The target is a bacterial replication protein. Its site combines an exposed strand edge, an adjoining hydrophobic sheet surface and loops rich in charged residues. All structures and binding outcomes described here come from computation, not from experiment.

Target sequence: MTDVDNQKQDGRVRNWSWIVYPDSAPENWRSILDETGEKWIESPLHDKDINETTNEIKKPHWHIIVSFKNKKSYEQALDIAKPLHSPDPI

Starting binder sequence: QNRFELYFESDEETDLFFEAFRKLLTAPHGDREAAEELLEYIRKIEENKKLSPKLQKLFRIFREVAVALLNGELSDDGYDAAMEELMDIVAA

The two are predicted to dock like this:
Amino acid sequence: MTDVDNQKQDGRVRNWSWIVYPDSAPENWRSILDETGEKWIESPLHDKDINETTNEIKKPHWHIIVSFKNKKSYEQALDIAKPLHSPDPI
Amino acid sequence: QNRFELYFESDEETDLFFEAFRKLLTAPHGDREAAEELLEYIRKIEENKKLSPKLQKLFRIFREVAVALLNGELSDDGYDAAMEELMDIVAA
Repeated sequence: MTDVDNQKQDGRVRNWSWIVYPDSAPENWRSILDETGEKWIESPLHDKDINETTNEIKKPHWHIIVSFKNKKSYEQALDIAKPLHSPDPI
Repeated sequence: QNRFELYFESDEETDLFFEAFRKLLTAPHGDREAAEELLEYIRKIEENKKLSPKLQKLFRIFREVAVALLNGELSDDGYDAAMEELMDIVAA
């Protein structure tokens, strides 16, 4: 289902990262992450980054790291990122 | 209780960290190019900027993982230990 099928998606790992947008995330997005029971880290809000693909200023966003207790596949990380209305995890 | 906030001395340092972290996350999946890019990225930053002690520690860990991977010396246990140390520093 992802557009890019490369070697980055082959293994299970404990640490996954994605972005949360205030413009699209549900109001309770932090509670959703809290309810996973996994350790997670939130950056300050970023609103000055440049999108290297479009060369436009990126939408305001937070960077999120989730450190799972057990190794997770891409699909398992995606299951958490989807309710946040986030792009694909890395 | 399970949420931690990541802080650096500036937004710039936060950006530098996440760019390096993105490259680190891709390297163990067999992407040697990502490991090489990470080392070059860190080298350029360290040559041109004075980094906070926190970011210096994190970049040292990133470099050690990338070097180990490129030398064929990165085990699963070694990667997991490095990531645990990194997360402890980030969450402190």

The 92-residue minibinder pairs its first strand with the backbone of target Trp40 and Glu42, while its first and fourth helices cover target Ile41 and Ile65. Each step modifies the incumbent, the best design so far. Residues belong to the binder unless marked as the target's.

## Step 1: Positions 4 and 22

Phe4Tyr with Arg22Glu is predicted to stabilize the complex, and both are carried forward. Like the phenylalanine, Tyr4 lies against target Lys39 and forms backbone hydrogen bonds with target Trp40 and Glu42. Glu22, in the first helix, keeps the contact with target Ile90. These unchanged contacts do not explain the gain.

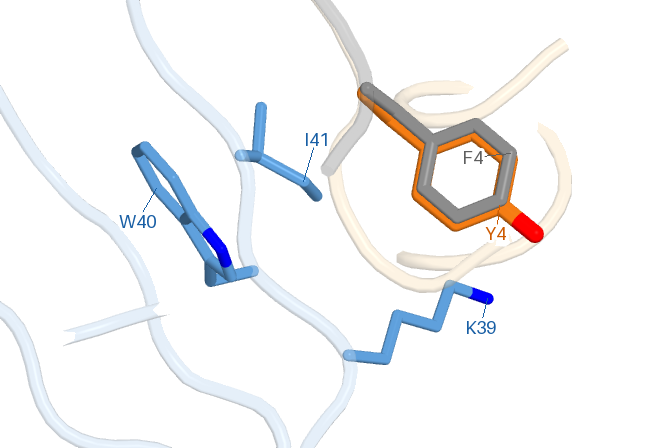
Phe4Tyr beside target Lys39, Trp40 and Ile41, with the old side chain gray, the new one orange and target residues blue. Throughout, dashed lines are the polar contacts of just the one model drawn; only those that persist from model to model count as bonds in the text.

## Step 2: Positions 6, 25 and 83

With Leu6Phe, Leu25Ile and Met83Leu, computed binding goes down sharply, and the incumbent stays. Leu6 pairs with the backbone of target Glu42, Leu25 meets target Ile90, and Met83 meets target Asn15. The variant cannot be placed reliably. All three replacements remain hydrophobic, which suggests that shape matters at one or more of these positions.

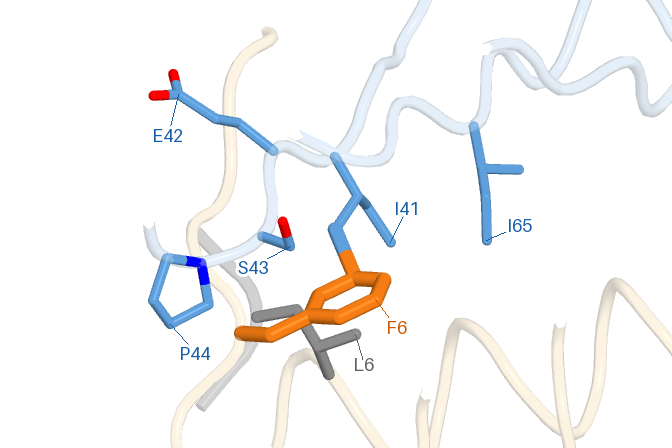
Leu6Phe near target Ile41, Glu42, Ser43 and Ile65.

## Step 3: Positions 6, 29 and 83

Leu6Ile, His29Arg and Met83Leu come out behind in the prediction and are dropped. Ile6 preserves the strand pairing and adds contacts with target Ile41 and Ser43. Position 29 exchanges target Gly11 for target Trp16, while Leu83 still touches target Asn15. Nothing here clearly accounts for the loss.

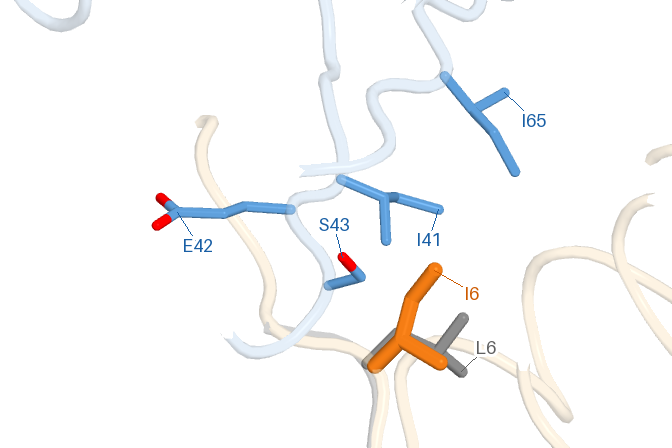
Leu6Ile near target Ile41, Glu42, Ser43 and Ile65.

## Step 4: Positions 17, 31, 79 and 80

The combination of Phe17Leu, Asp31Ser, Tyr79Trp and Asp80Gln scores far below the incumbent and is discarded. Of the original residues, only Phe17 has a steady contact at this stage, with target Ile65. Removing its ring may loosen the hydrophobic interface, but the variant's placement is too uncertain to tell.

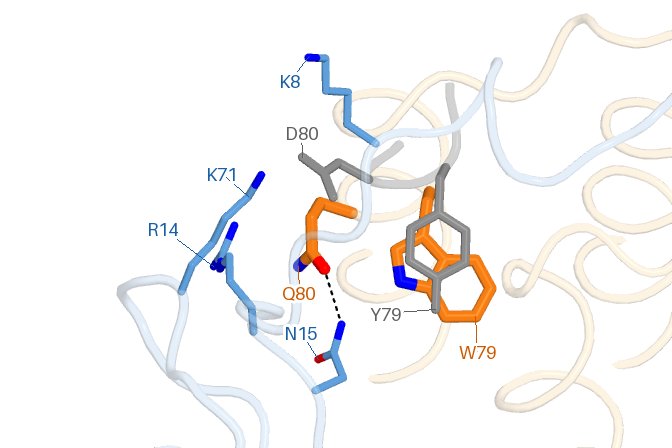
Asp80Gln and Tyr79Trp with target Lys8, Arg14, Asn15 and Lys71.

## Step 5: Positions 4, 15, 79 and 80

Tyr4Leu, Asp15Val, Tyr79Trp and Asp80Gln are expected to reduce affinity and are not retained. Leucine removes the ring beside target Lys39, and the valine side chain cannot reproduce the hydrogen bond from Asp15 to target His46. Either could contribute, although no dependable bound arrangement emerges.

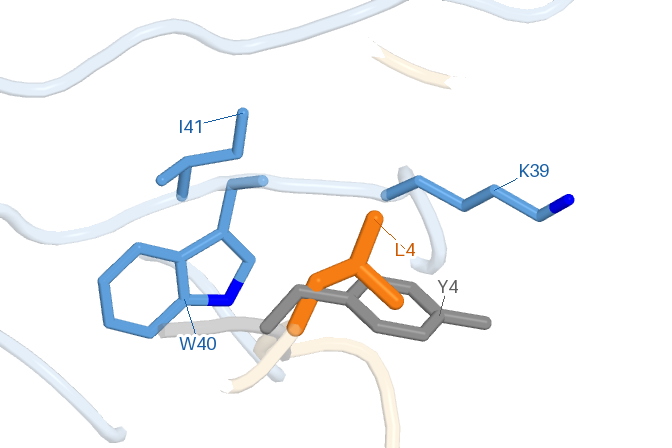
Tyr4Leu beside target Lys39, Trp40 and Ile41.

## Step 6: Positions 73, 84 and 88

Glu73Leu, Glu84Leu and Asp88Lys are predicted to destabilize the complex greatly, so the incumbent stands. Glu73 has no stable partner, but Glu84 forms a salt bridge with target Arg14, and Asp88 grazes target Lys39. Making the fourth helix less acidic near these basic residues is plausibly unfavorable, though the new geometry is unresolved.

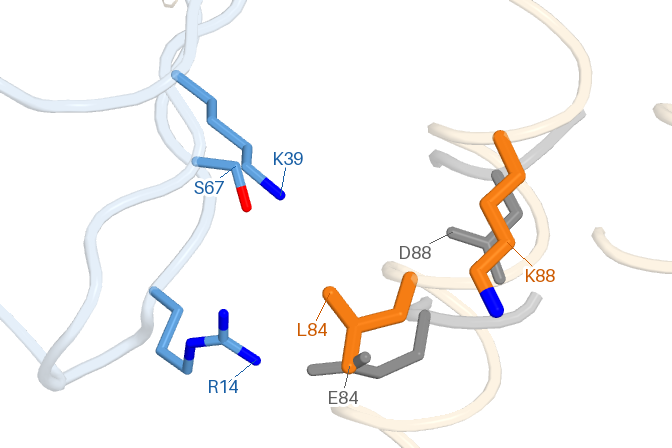
Glu84Leu and Asp88Lys with target Arg14, Lys39 and Ser67.

## Step 7: Positions 2 and 87

After Asn2Met and Met87Gln, computed binding goes down, and neither is kept. Met2 retains the backbone bond to target Trp40 and extends along target Gly37 to Lys39. Position 87 leaves target Ile41 and Ile65 to form hydrogen bonds with target Asn15, Lys39 and Ser67. Because such bonds compete with water, they may not repay the lost hydrophobic contact.

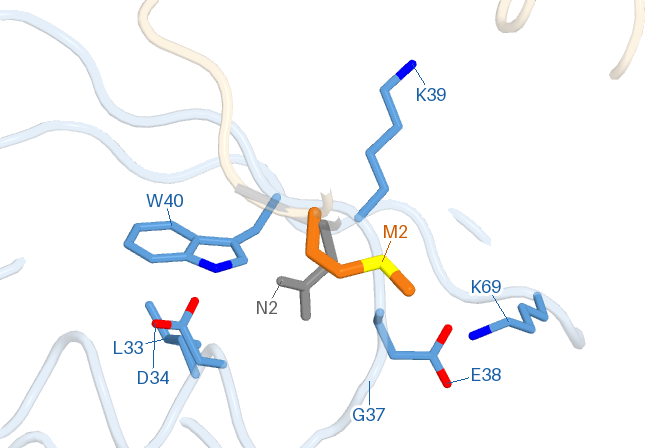
Asn2Met among target Gly37, Glu38, Lys39 and Trp40.

## Step 8: Positions 4, 15, 18 and 73

Tyr4Phe, Asp15Gly, Phe18His and Glu73Ile come out far behind in the prediction and are set aside. In the incumbent, Phe18 rests on target Ser43, His63 and Ile65, and Asp15 bonds to target His46. Histidine makes the former patch more polar, while glycine removes the bonding side chain and may weaken the helix. Without a reliable model of the complex, both explanations are tentative.

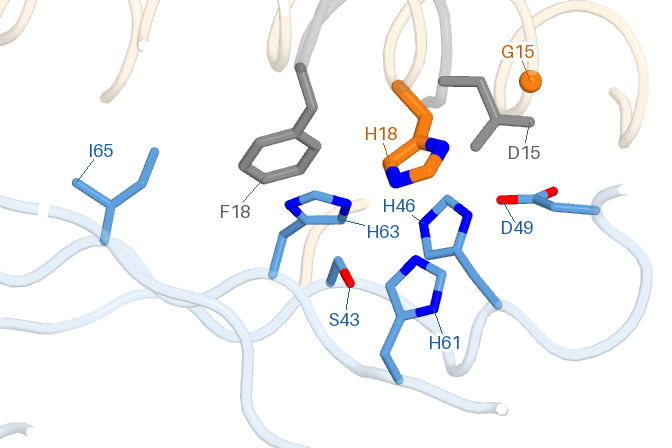
Phe18His and Asp15Gly with target His46, Asp49, His63 and Ile65.

## Step 9: Positions 3, 15 and 28

Arg3His, Asp15Tyr and Pro28Gln are expected to enhance affinity and define a new incumbent. His3 stays against target Trp40, trades a salt bridge with target Glu42 for a hydrogen bond, and removes a positive charge near target Arg30. Tyr15 gives up the bond to target His46 but lies against target Asp49, where aspartate brought like charges together.

Gln28 reaches target Val13 and bonds to the backbone of target Asn15, whereas proline had no lasting contact. Reduced repulsion and this added anchor could each contribute.

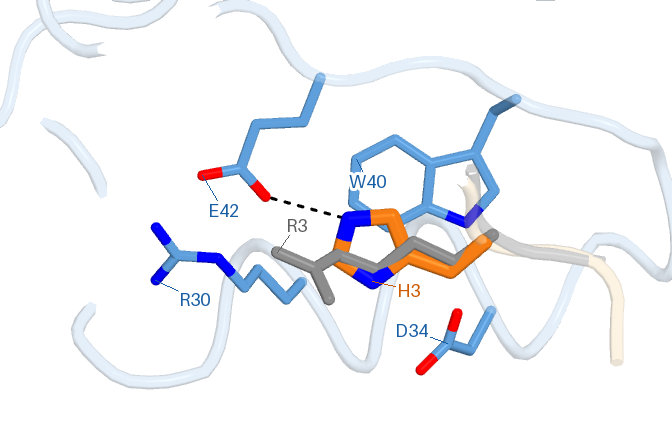
Arg3His among target Arg30, Asp34, Trp40 and Glu42.

## Step 10: Positions 5, 14, 48 and 81

With Glu5Phe, Thr14Ser, Asn48Glu and Ala81Asp, computed binding goes up substantially, and all four are adopted. Phe5 lies against target Glu42, replacing a like-charge pairing. In the first helix, Ser14 forms a hydrogen bond with target His46, whereas threonine leaned on target Pro44. Positions 48 and 81 make no steady contact before or after. The two interface replacements are the likelier contributors, but neither is tested alone.

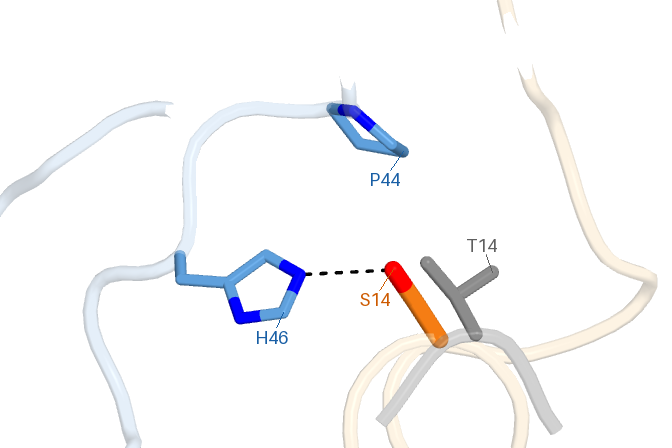
Thr14Ser beside target Pro44 and His46.

## Step 11: Positions 6, 14, 26 and 90

A variant carrying Leu6Val, Ser14Val, Thr26Ile and Val90Ala scores below the incumbent and is dropped. Val6 maintains the strand pairing, and Ile26 gains contact with target Ile90. However, Val14 meets target Pro44 instead of bonding to target His46, and the smaller Ala90 scarcely reaches target Ile41. The salt bridge from Asp11 to target Lys48 also disappears, leaving several possible causes.

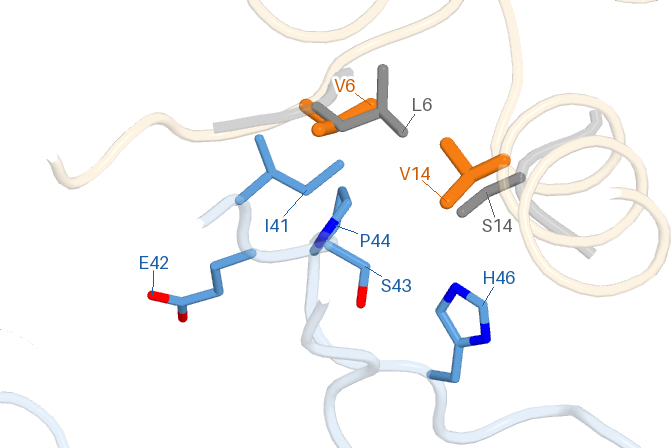
Leu6Val and Ser14Val with target Ile41, Glu42, Pro44 and His46.

## Step 12: Positions 4, 76 and 80

Tyr4His, Asp76Leu and Asp80Gly leave computed binding essentially unchanged, and the incumbent remains. His4 keeps the backbone pairing but loses contact with target Lys39. Leu76 exchanges a salt bridge with target Lys71 for contact with target Gln7, and Gly80 loses the bridge to target Arg14. These bridges therefore appear dispensable, at least in this combination.

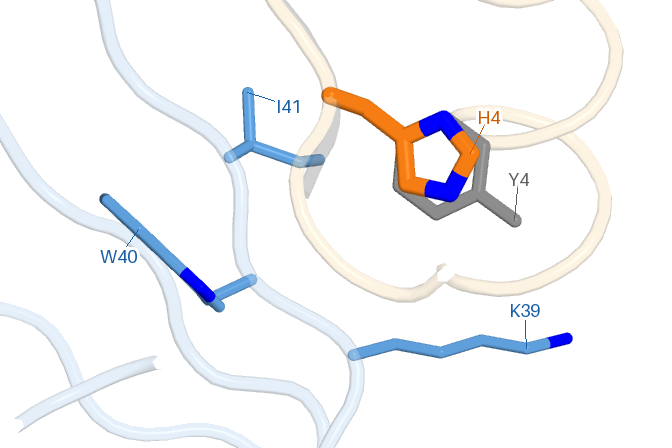
Tyr4His beside target Lys39, Trp40 and Ile41.

## Step 13: Positions 14 and 80

Ser14Val with Asp80Ser is predicted to destabilize the complex strongly and is rejected. Val14 touches target Pro44 and His46 but has no hydroxyl for the hydrogen bond, and Tyr15 loses contact with target Asp49. Ser80 holds target Arg14 by a hydrogen bond in place of a salt bridge. Since step 12 tolerates losing that bridge, Val14 is the more likely cause.

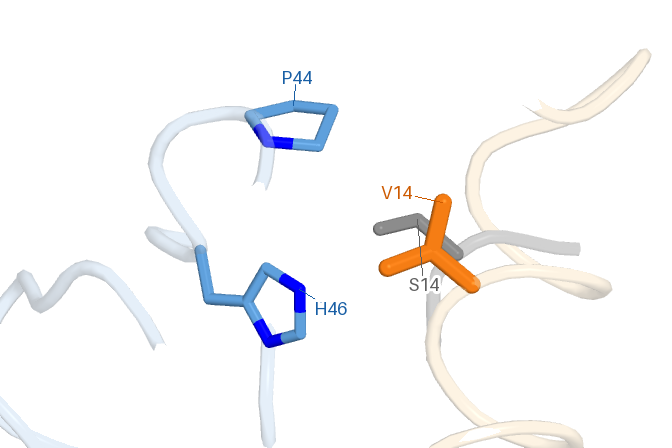
Ser14Val beside target Pro44 and His46.

## Step 14: Positions 2 to 5

Asn2Leu, His3Tyr, Tyr4Asp and Phe5Arg are expected to reduce affinity severely, and none is kept. Tyr3 contacts target Trp40 and Ile41, but positions 2 and 4 lose their backbone hydrogen bonds and the binder shifts. Arg5 finds no stable partner, although its charge complements target Glu42. Disrupted strand pairing probably underlies the decline.

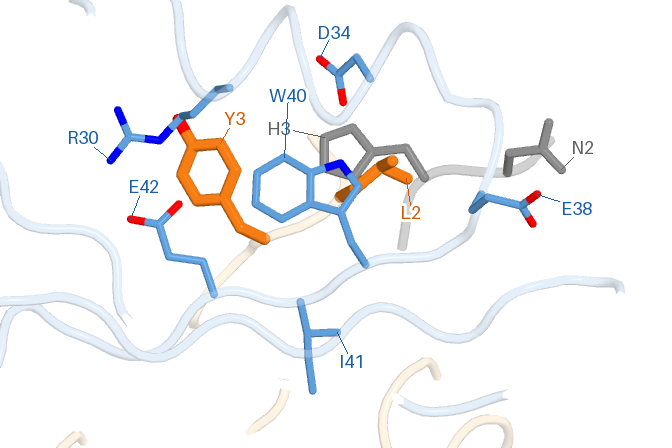
His3Tyr and Asn2Leu near target Glu38, Trp40, Ile41 and Glu42, with the old binder superimposed on the new pose.

## Step 15: Positions 5, 29 and 79

Phe5Asp, His29Arg and Tyr79Met come out ahead in the prediction and enter the incumbent. Their own contacts do not explain why: Asp5 restores a like charge near target Glu42, Arg29 touches target Val13 and Trp16 more lightly than histidine did, and position 79 still only brushes target Asn15. The benefit may be indirect, as Phe17 gains contact with target Ile65, and Leu25 with target Asn15 and Trp16.

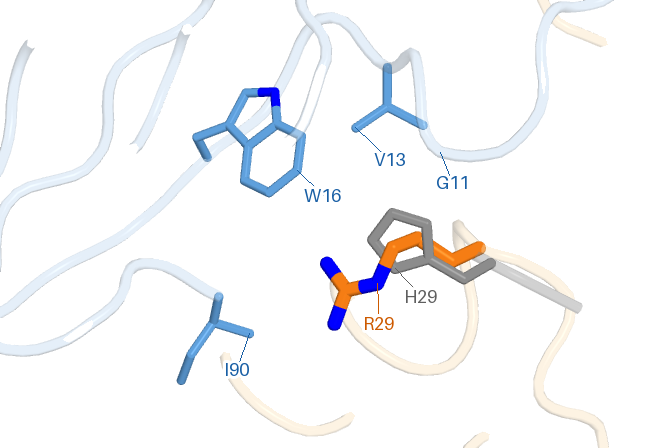
His29Arg near target Gly11, Val13, Trp16 and Ile90.

## Step 16: Positions 5 and 14

With Asp5Tyr and Ser14His, computed binding goes down, so the incumbent holds. Tyr5 replaces the like charge beside target Glu42 with a neutral contact, while Leu6 loses touch with target Ile41. The bulkier His14 settles against target Pro44 without bonding to target His46, consistent with a preference for serine here.

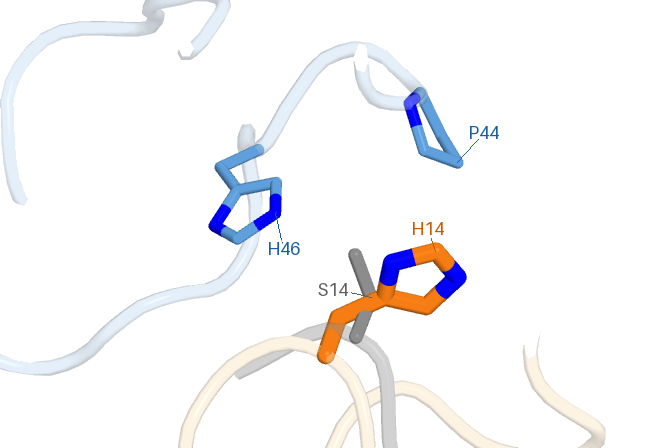
Ser14His beside target Pro44 and His46.

## Step 17: Positions 4, 15, 76 and 80

The set Tyr4Ala, Tyr15Met, Asp76Ala and Asp80Glu scores below the incumbent and is not adopted. Ala4 loses the contact with target Lys39 and the backbone bond to target Trp40. The binder shifts, with Asn2 now pairing with target Glu42, and position 15 moving from target Asp49 to target Pro44 and His46. Ala76 loses its salt bridge, and Glu80 bonds to the backbone of target Arg14 instead of pairing with its charge. The altered strand alignment may contribute to the loss.

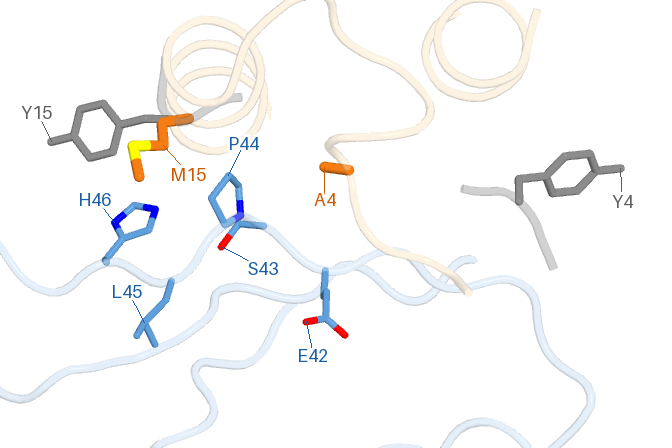
Tyr4Ala and Tyr15Met along target Glu42 to His46, with the old binder superimposed on the new pose.

## Step 18: Positions 5, 17 and 76

Asp5Glu, Phe17Leu and Asp76Leu are predicted to destabilize the complex and are discarded. Glu5 remains a like charge near target Glu42, Leu17 no longer reaches target Ile65, and Leu76 again trades target Lys71 for target Gln7. New contacts from Tyr15 to target His46 and Lys48 do not compensate. Because Asp76Leu is tolerated in step 12, loss of the Phe17 ring is a plausible cause.

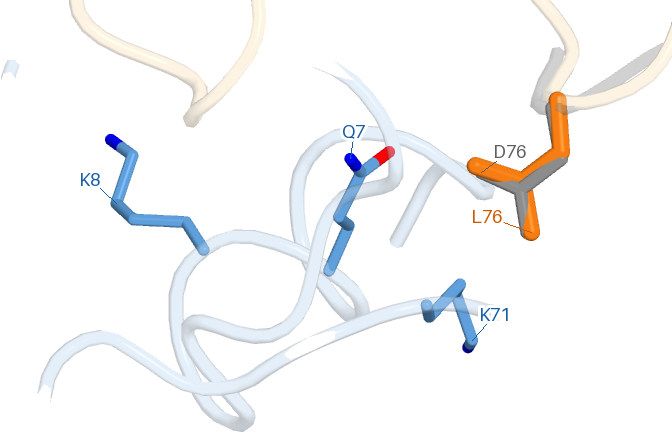
Asp76Leu with target Gln7, Lys8 and Lys71.

## Final design

The best design overall is that of step 15, which combines the replacements retained from steps 1, 9, 10 and 15 and is predicted to bind far better than the starting design.

Final binder sequence: QNHYDLYFESDEESYLFFEAFEKLLTAQRGDREAAEELLEYIRKIEEEKKLSPKLQKLFRIFREVAVALLNGELSDDGMDDAMEELMDIVAA

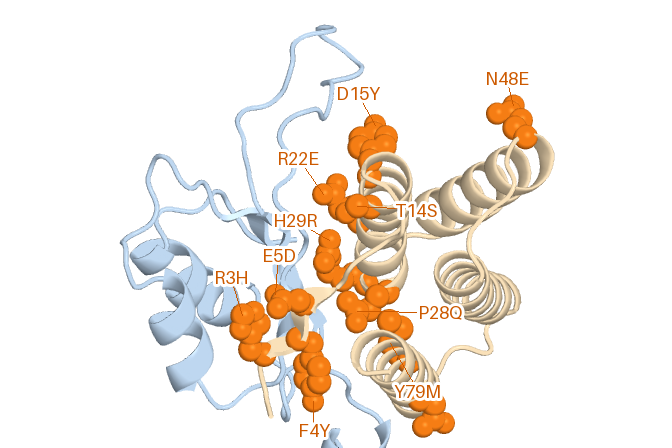
The final complex, with the target pale blue, the binder pale orange and side chains that differ from the start as orange spheres.

## What the predictions favor

Because replacements always come in groups, preferences at single positions are inferences. The predictions favor a binder strand, positions 2 to 6, paired with the backbone of target Trp40 and Glu42. Histidine suits position 3, and a ring suits position 4, with tyrosine retained and histidine tolerated. Position 5 shows no consistent charge preference.

They also favor hydrophobic cover over the target's sheet: aromatic Phe17, Phe18 and Phe21 on target Ile65; Leu6, Met87 and Val90 on target Ile41; and Leu25 near target Trp16 and Ile90. Around this core, the preferred residues are a small serine at position 14 that bonds to target His46, an uncharged Tyr15 beside target Asp49, and a polar Gln28 that bonds to target Asn15. The salt bridges of Asp76 and Asp80 appear secondary.

The modelled outcomes argue against disturbing the strand pairing, shrinking the hydrophobic core residues or making them polar, enlarging position 14, and removing the negative charges at positions 84 and 88 together.